Substitutions in a minibinder against a DUF1579 protein

The target was a DUF1579 domain-containing protein from Actinomycetes.

Target sequence: MNSFDFLVGTWDVANRYLTRRLAGSDEWEEFPGRAVSRPFFDGAGNFDEIVFPTKGWRGATLRAYDPAARLWSLHWVSSRTGRMDPPVVGRFQDGVGEFTGTDVWEGRPVRVRFIWSGITADSAHWQQAFALEGGEWETNWHMHLTRAT

Starting binder sequence: HNSDEDEEETEMLERILPFLRWLLAEVEYEIRQREAAGDSDSLISQRLRRQARAARKLMRMIEDYLRRRRQ

Predicted complex (target, then binder):
């Protein structure tokens, strides 16, 4: 499947968040989230909103399929910045979605990777990783999603 | 062909477009401010331009979809 149809609905999210990125840190913070995802473009688009009540953060993701490229672009917006990040681009293959892009972190160019995996009717996992040029991937955020009743 | 679902999607997309327009305006403003300060090639300026291109592409896709729906 190369779609986000699995994500439609409401989710409880268990976050694990690396508090200092690209610093050799192992300090993780955990906090809850709640997400609601809806389709558009007959399933070739997807939009969600997520709140993190204990952090006071909100986020949104716009996802759009490009049929010419046969790839998805994912566009994250955070209330913390009020801006949309550069997109990550990729696709699902064998039940795993891998999406990559570039960004700038504290003045340094970084590669960004999202992975969607562990997808069932009632659960999914998302992770984000950064890598400096020539460096290894450092995972800095996990979301463990469980479908809400 | 469910008209209620079509109406909900249209309402959502019509709310997303103004947000994208606002976001694009903010990004373009910062690009202009940086250019006026002599910064047109930094990593941050390049990032801003990627954000602007992404927002424009999304807006065009949504606008085209809504236009086709009305036909």
């Amino acid at each position: 499947m190369n779609s986000f149809d699995f994500l439609v609905g409401t989710w409880d999210v268990a976050n694990r968040y690396l508090t200092r990125r690209l610093a050799g840190s192992d300090e993780w913070e955990e906090f809850p989230g709640r997400a609601v995802s809806r389709p558009f473009f007959d399933g070739a688009g997807n939009f969600d909103e997520i709140v993190f009540p204990t952090k006071g953060w909100r986020g949104a993701t716009l996802r759009a399929y490009d049929p010419a490229a046969r790839l998805w672009s994912l566009h994250w917006v955070s209330s913390r910045t009020g801006r949309m990040d550069p997109p990550v681009v990729g696709r699902f293959q064998d039940g795993v979605g891998e999406f990559t892009g570039t960004d700038v972190w504290e003045g340094r160019p970084v590669r960004v990777r999202f992975i969607w995996s562990g997808i069932t009717a009632d659960s999914a996992h998302w992770q984000q990783a950064f890598a400096l040029e020539g460096g290894e991937w450092e995972t800095n955020w996990h979301m463990h999603l469980t479908r809400a009743t | 062909h469910n008209s209620d679902e079509d109406e909900e999607e249209t309402e959502m997309l019509e709310r997303i477009l103004p947000f994208l327009r606002w976001l694009l305006a903010e990004v373009e403003y910062e690009i202009r401010q940086r250019e006026a300060a002599g910064d047109s090639d930094s990593l941050i300026s390049q990032r801003l331009r990627r954000q602007a291109r992404a927002a424009r592409k999304l807006m065009r896709m949504i606008e085209d979809y809504l236009r086709r729906r009305r036909q």

All structures here were predicted, and every binding outcome was computed from them rather than measured.

In the first round, scoring placed K57->A + Y65->W below the starting design in predicted binding. On the binder's second helix, alanine gave up the salt bridge from K57 to target D66, while tryptophan lay against target F41 as tyrosine had. Neither substitution could be blamed separately, and the starting design remained the current lead.

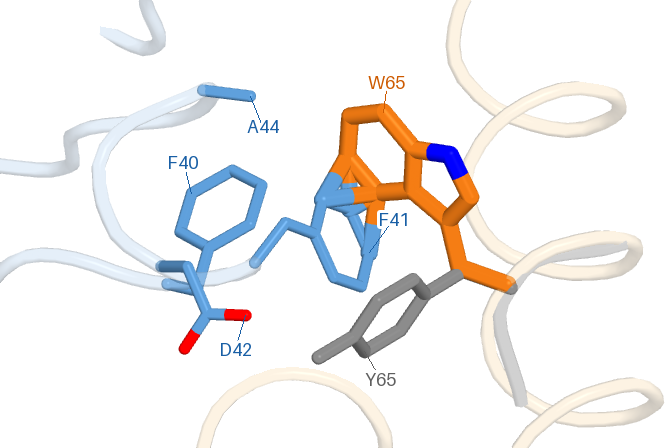
Binder Y65->W near target F40, F41 and D42, with the old side chain gray, the new one orange and target residues blue. Dashes in these pictures mark polar contacts in a single prediction; the text counts only contacts that most of the models share.

Versus the current lead, F19->L + E30->V + M61->I was predicted to bind far worse. On the first helix, F19 had rested on target V77 and E30 had grazed target R83; on the second, M61 had met target F41 and A64. The variant could not be placed reliably. Branched isoleucine may fit less well than flexible methionine, but that substitution was not isolated.

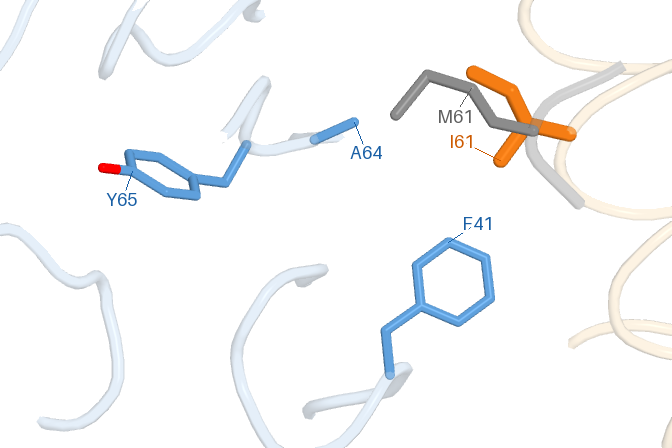
Binder M61->I beside target F41, A64 and Y65.

Variant L20->Y + L23->Y + Y65->H was annotated as lowering predicted affinity. The original side chains had touched target L62, M84 and F41, respectively, all hydrophobic. Each replacement was more polar, and the two tyrosines were bulkier, which may have suited this surface poorly. The modelled placement was too uncertain to show new contacts.

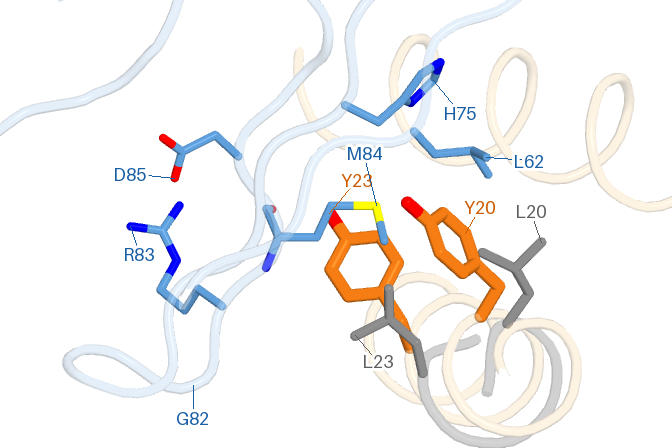
Binder L20->Y + L23->Y near target L62, H75, R83 and M84.

I'd call A54->G a loser for predicted binding. Alanine on the second helix had sat against target P87, whereas glycine only brushed P87 and H75. Binder L58 also lost target M84, although binder R50 gained a hydrogen bond to target T102. The methyl group probably supplied useful packing, and glycine also tends to loosen helices.

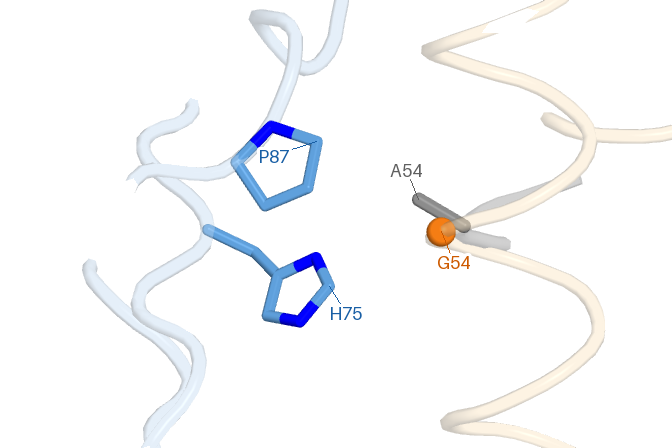
Binder A54->G beside target H75 and P87.

Scoring put E26->I + R34->Y above the current lead in predicted binding, and both were carried forward. Neither first-helix position had made a steady target contact. Afterward, I26 lightly touched target R83, Y34 still had no partner, and binder R50 hydrogen-bonded to target T102. Isoleucine can rest along an arginine's hydrocarbon stem, but these modest changes did not clearly explain the gain.

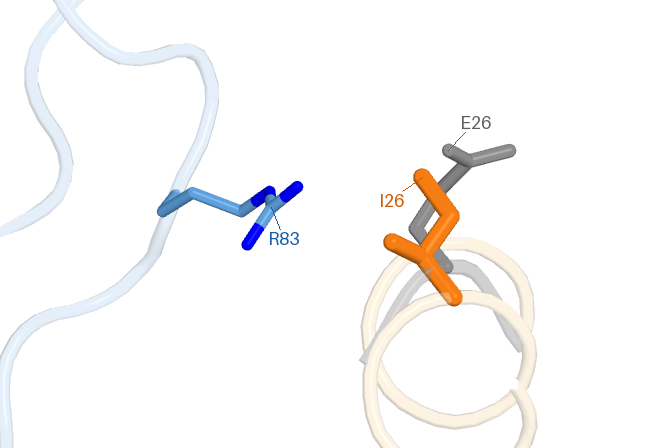
Binder E26->I beside target R83.

Compared with the new lead, E9->A + R47->Q was expected to bind far worse. Binder E9 had leaned on target F40 and hydrogen-bonded to the F41 backbone. Binder R47 had formed salt bridges with target D85 and D103 while lying across P86 and V104. Alanine lacks a polar side chain and glutamine lacks charge, so either loss might explain why no dependable binding arrangement emerged.

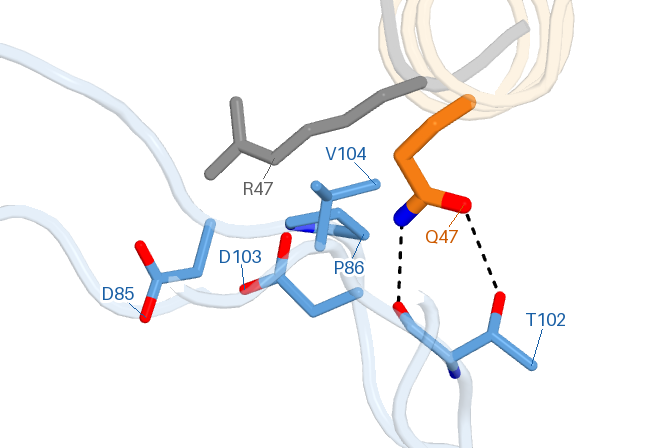
Binder R47->Q among target D85, P86, D103 and V104.

Variant L43->V + A54->H + Y65->I was annotated as sharply lowering computed affinity. These second-helix positions had contacted target P109, P87 and F41, respectively, and the variant's position on the target was unresolved. Histidine may have crowded the space that alanine occupied, though the shorter valine or the missing aromatic ring could also have mattered.

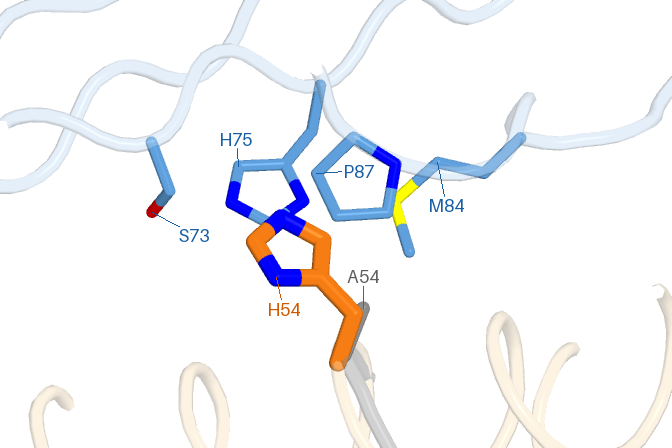
Binder A54->H, overlaid on the earlier design's pose, near target H75, M84 and P87.

I'd call K57->N neutral for predicted binding, and it was not kept. Asparagine lost the salt bridge to target D66 and found no steady partner, while binder I26 settled against target R83. The bridge therefore looked dispensable, which made its loss alone an incomplete explanation of the first round.

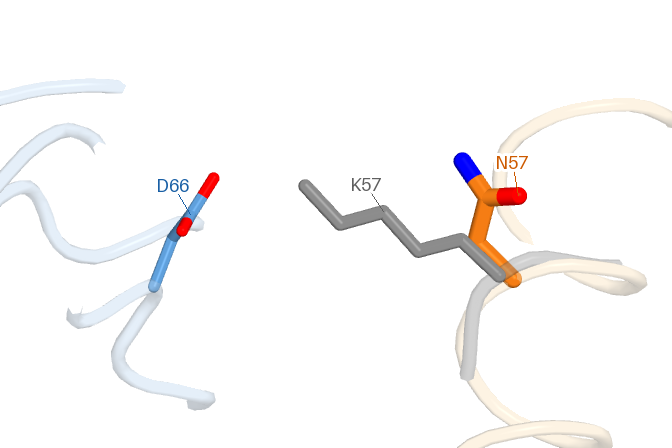
Binder K57->N beside target D66.

Scoring left E9->W + I62->W far below the current lead in predicted binding. From opposite helices, both positions had reached target F41, E9 through its hydrogen bond to the backbone and I62 through packing. No trustworthy pose was found. Two large rings may have overcrowded this loop, and tryptophan could not accept a hydrogen bond as glutamate did.

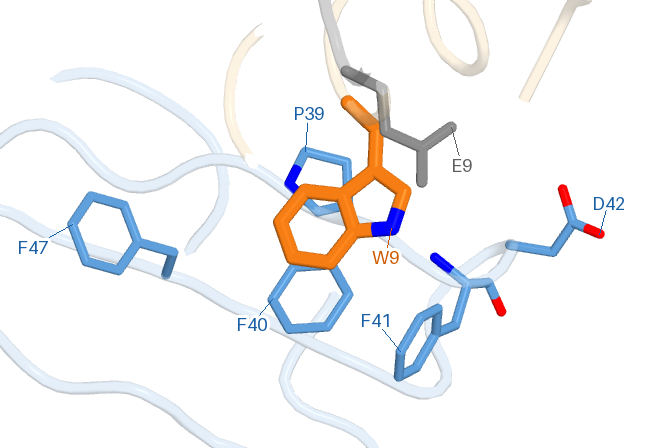
Binder E9->W, overlaid on the earlier design's pose, near target F40, F41 and D42.

Versus the current lead, I16->V was modelled to bind far worse. This first-helix residue touched target F47 and L62 both before and after, so its partners alone did not explain the drop. Valine is just one carbon smaller, suggesting that this hydrophobic patch needed to be filled closely.

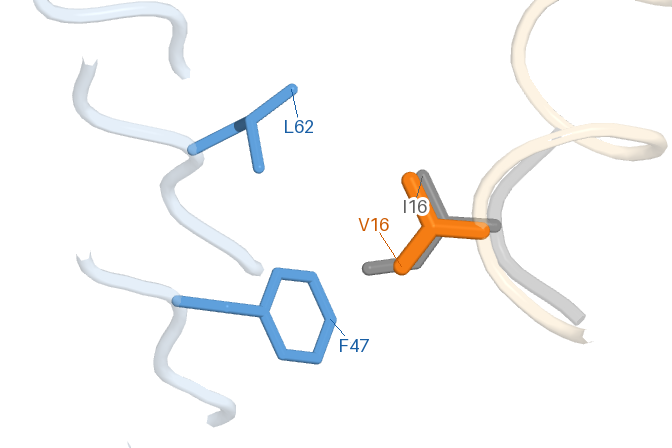
Binder I16->V beside target F47 and L62.

Variant Y65->W was annotated as enhancing predicted affinity and became the current lead. Like tyrosine, tryptophan rested on target F41, and its larger ring plausibly covered more of it. The gain came despite a lost salt bridge between binder E8 and target R38. In the first round, the accompanying K57->A or the earlier background may have masked this benefit.

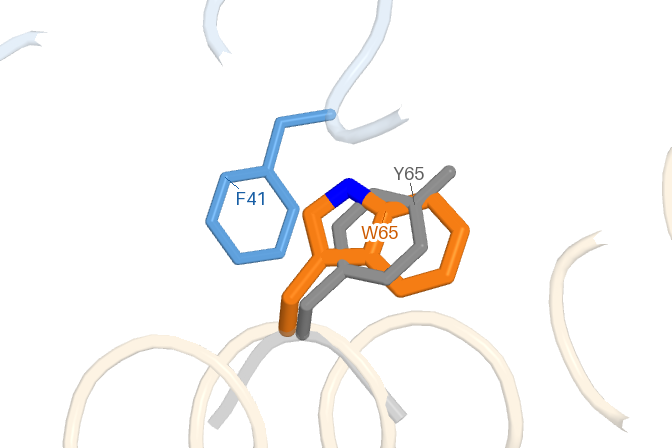
Binder Y65->W beside target F41.

I'd call F19->L + L48->A + A55->I a winner for predicted binding, and all three were kept. Binder position 19 lost its contact with target V77, position 48 had no steady partner either way, and position 55 still only grazed target M84. Elsewhere, binder L20 gained packing with target L62, and binder I26 with target R83. The benefit may have been indirect, through how the helices sat.

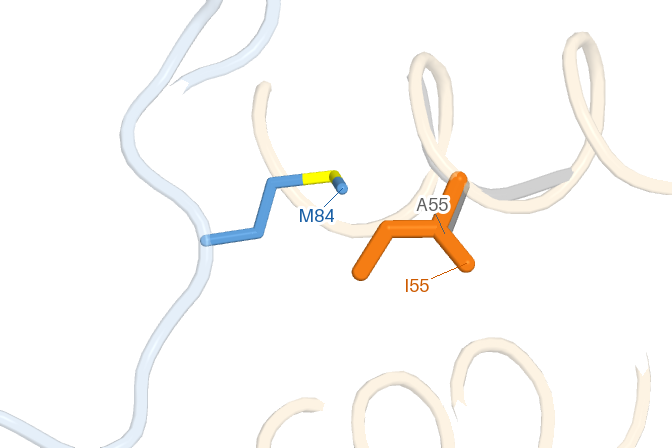
Binder A55->I beside target M84.

Scoring placed I44->E + A48->L + I55->A far below the current lead in predicted binding. Position 44, by then without a steady partner, brought a glutamate just within reach of target V104, while position 55 lost its light touch on target M84. Binder L23 and I26 lost target R83, and binder W65 lost target D42. The new charge, the two reversions, or both may have unsettled the interface.

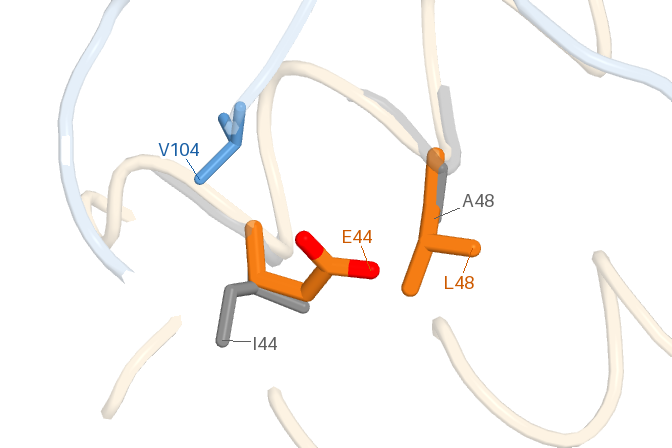
Binder I44->E + A48->L with target V104.

Versus the current lead, P18->A + K57->W was predicted to bind about equally well and was not adopted. Binder position 18 made no steady target contact in either form. Tryptophan traded the lysine's salt bridge for packing against target A64, D66 and S73, and binder I62 gained contact with target F41. Added contacts did not guarantee a better prediction.

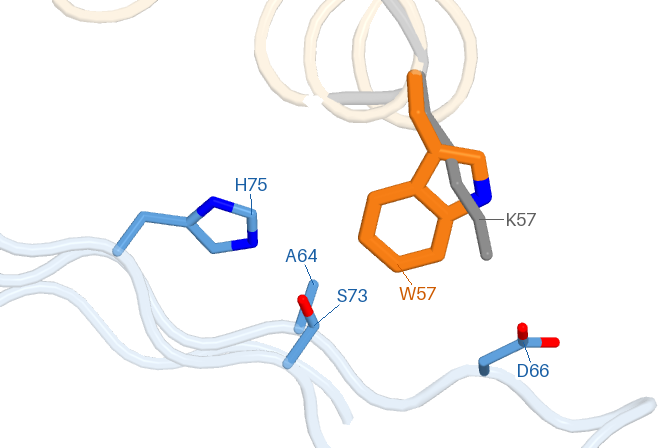
Binder K57->W among target A64, D66, S73 and H75.

Variant L13->T + I26->W + R47->W was annotated as greatly lowering predicted affinity. Binder L13 had lain against target F40, and binder I26 against target R83, while binder R47 had bridged target D85 and D103. Removing that positive charge was a plausible cause, but with three substitutions and no reliable placement it remained an inference.

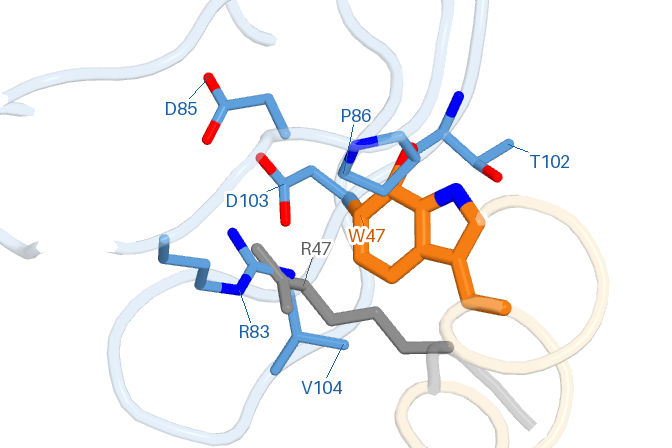
Binder R47->W near target D85, P86, D103 and V104.

I'd call R47->L + R50->P a heavy loser for predicted binding. Leucine touched target T102, D103 and V104 but could form neither salt bridge. Proline lost the faint contacts of R50 with target P86, T102 and D103, and may have distorted the second helix. Binder L43 gained target V104, but binder I26 and L58 lost target R83 and M84, respectively.

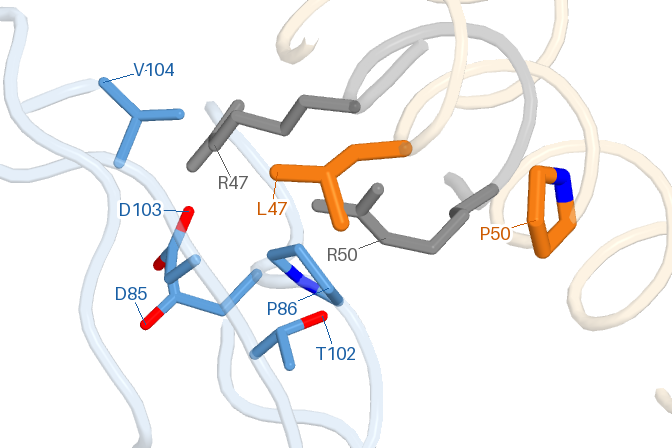
Binder R47->L + R50->P near target D85, P86, T102, D103 and V104.

The best design came from the twelfth round. It carried F19->L + E26->I + R34->Y + L48->A + A55->I + Y65->W, had a confidently modelled interface, and was predicted to bind far better than the start.

Final binder sequence: HNSDEDEEETEMLERILPLLRWLLAIVEYEIRQYEAAGDSDSLISQRARRQARAIRKLMRMIEDWLRRRRQ

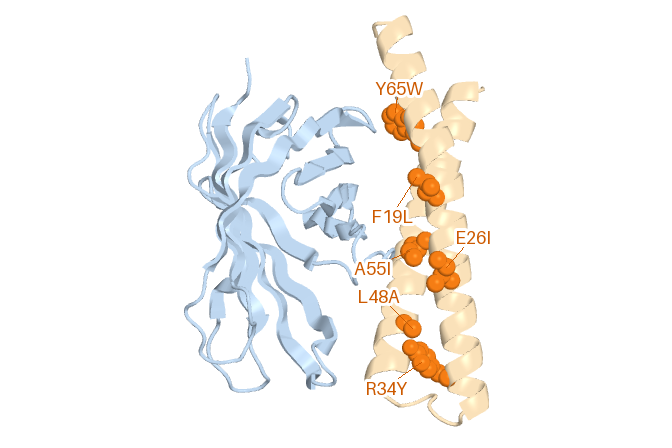
The whole final complex, with the target pale blue, the binder pale orange and side chains that differ from the start as orange spheres.

The predictions favored a binder that covered the target's F40, F41, F47, L62 and M84 with closely fitting hydrophobic side chains, supplied by M12, L13, I16, L20, L23, L58, M61 and W65. Single substitutions gave the firmest preferences: isoleucine over valine at binder position 16, tryptophan over tyrosine at 65, and alanine over glycine at 54, facing target P87. Isoleucines at binder positions 26 and 55 were favored only as parts of combinations.

Among polar contacts, the predictions favored keeping binder E9 for the target's F41 backbone and binder R47 for target D85 and D103, though neither was tested alone. Binder position 57 tolerated losing its salt bridge. The changes to avoid, on the evidence of combined substitutions, were removing the charge at binder position 47, adding bulky rings at 9, 20, 23, 54 or 62, placing an acid at 44, and putting proline inside the second helix.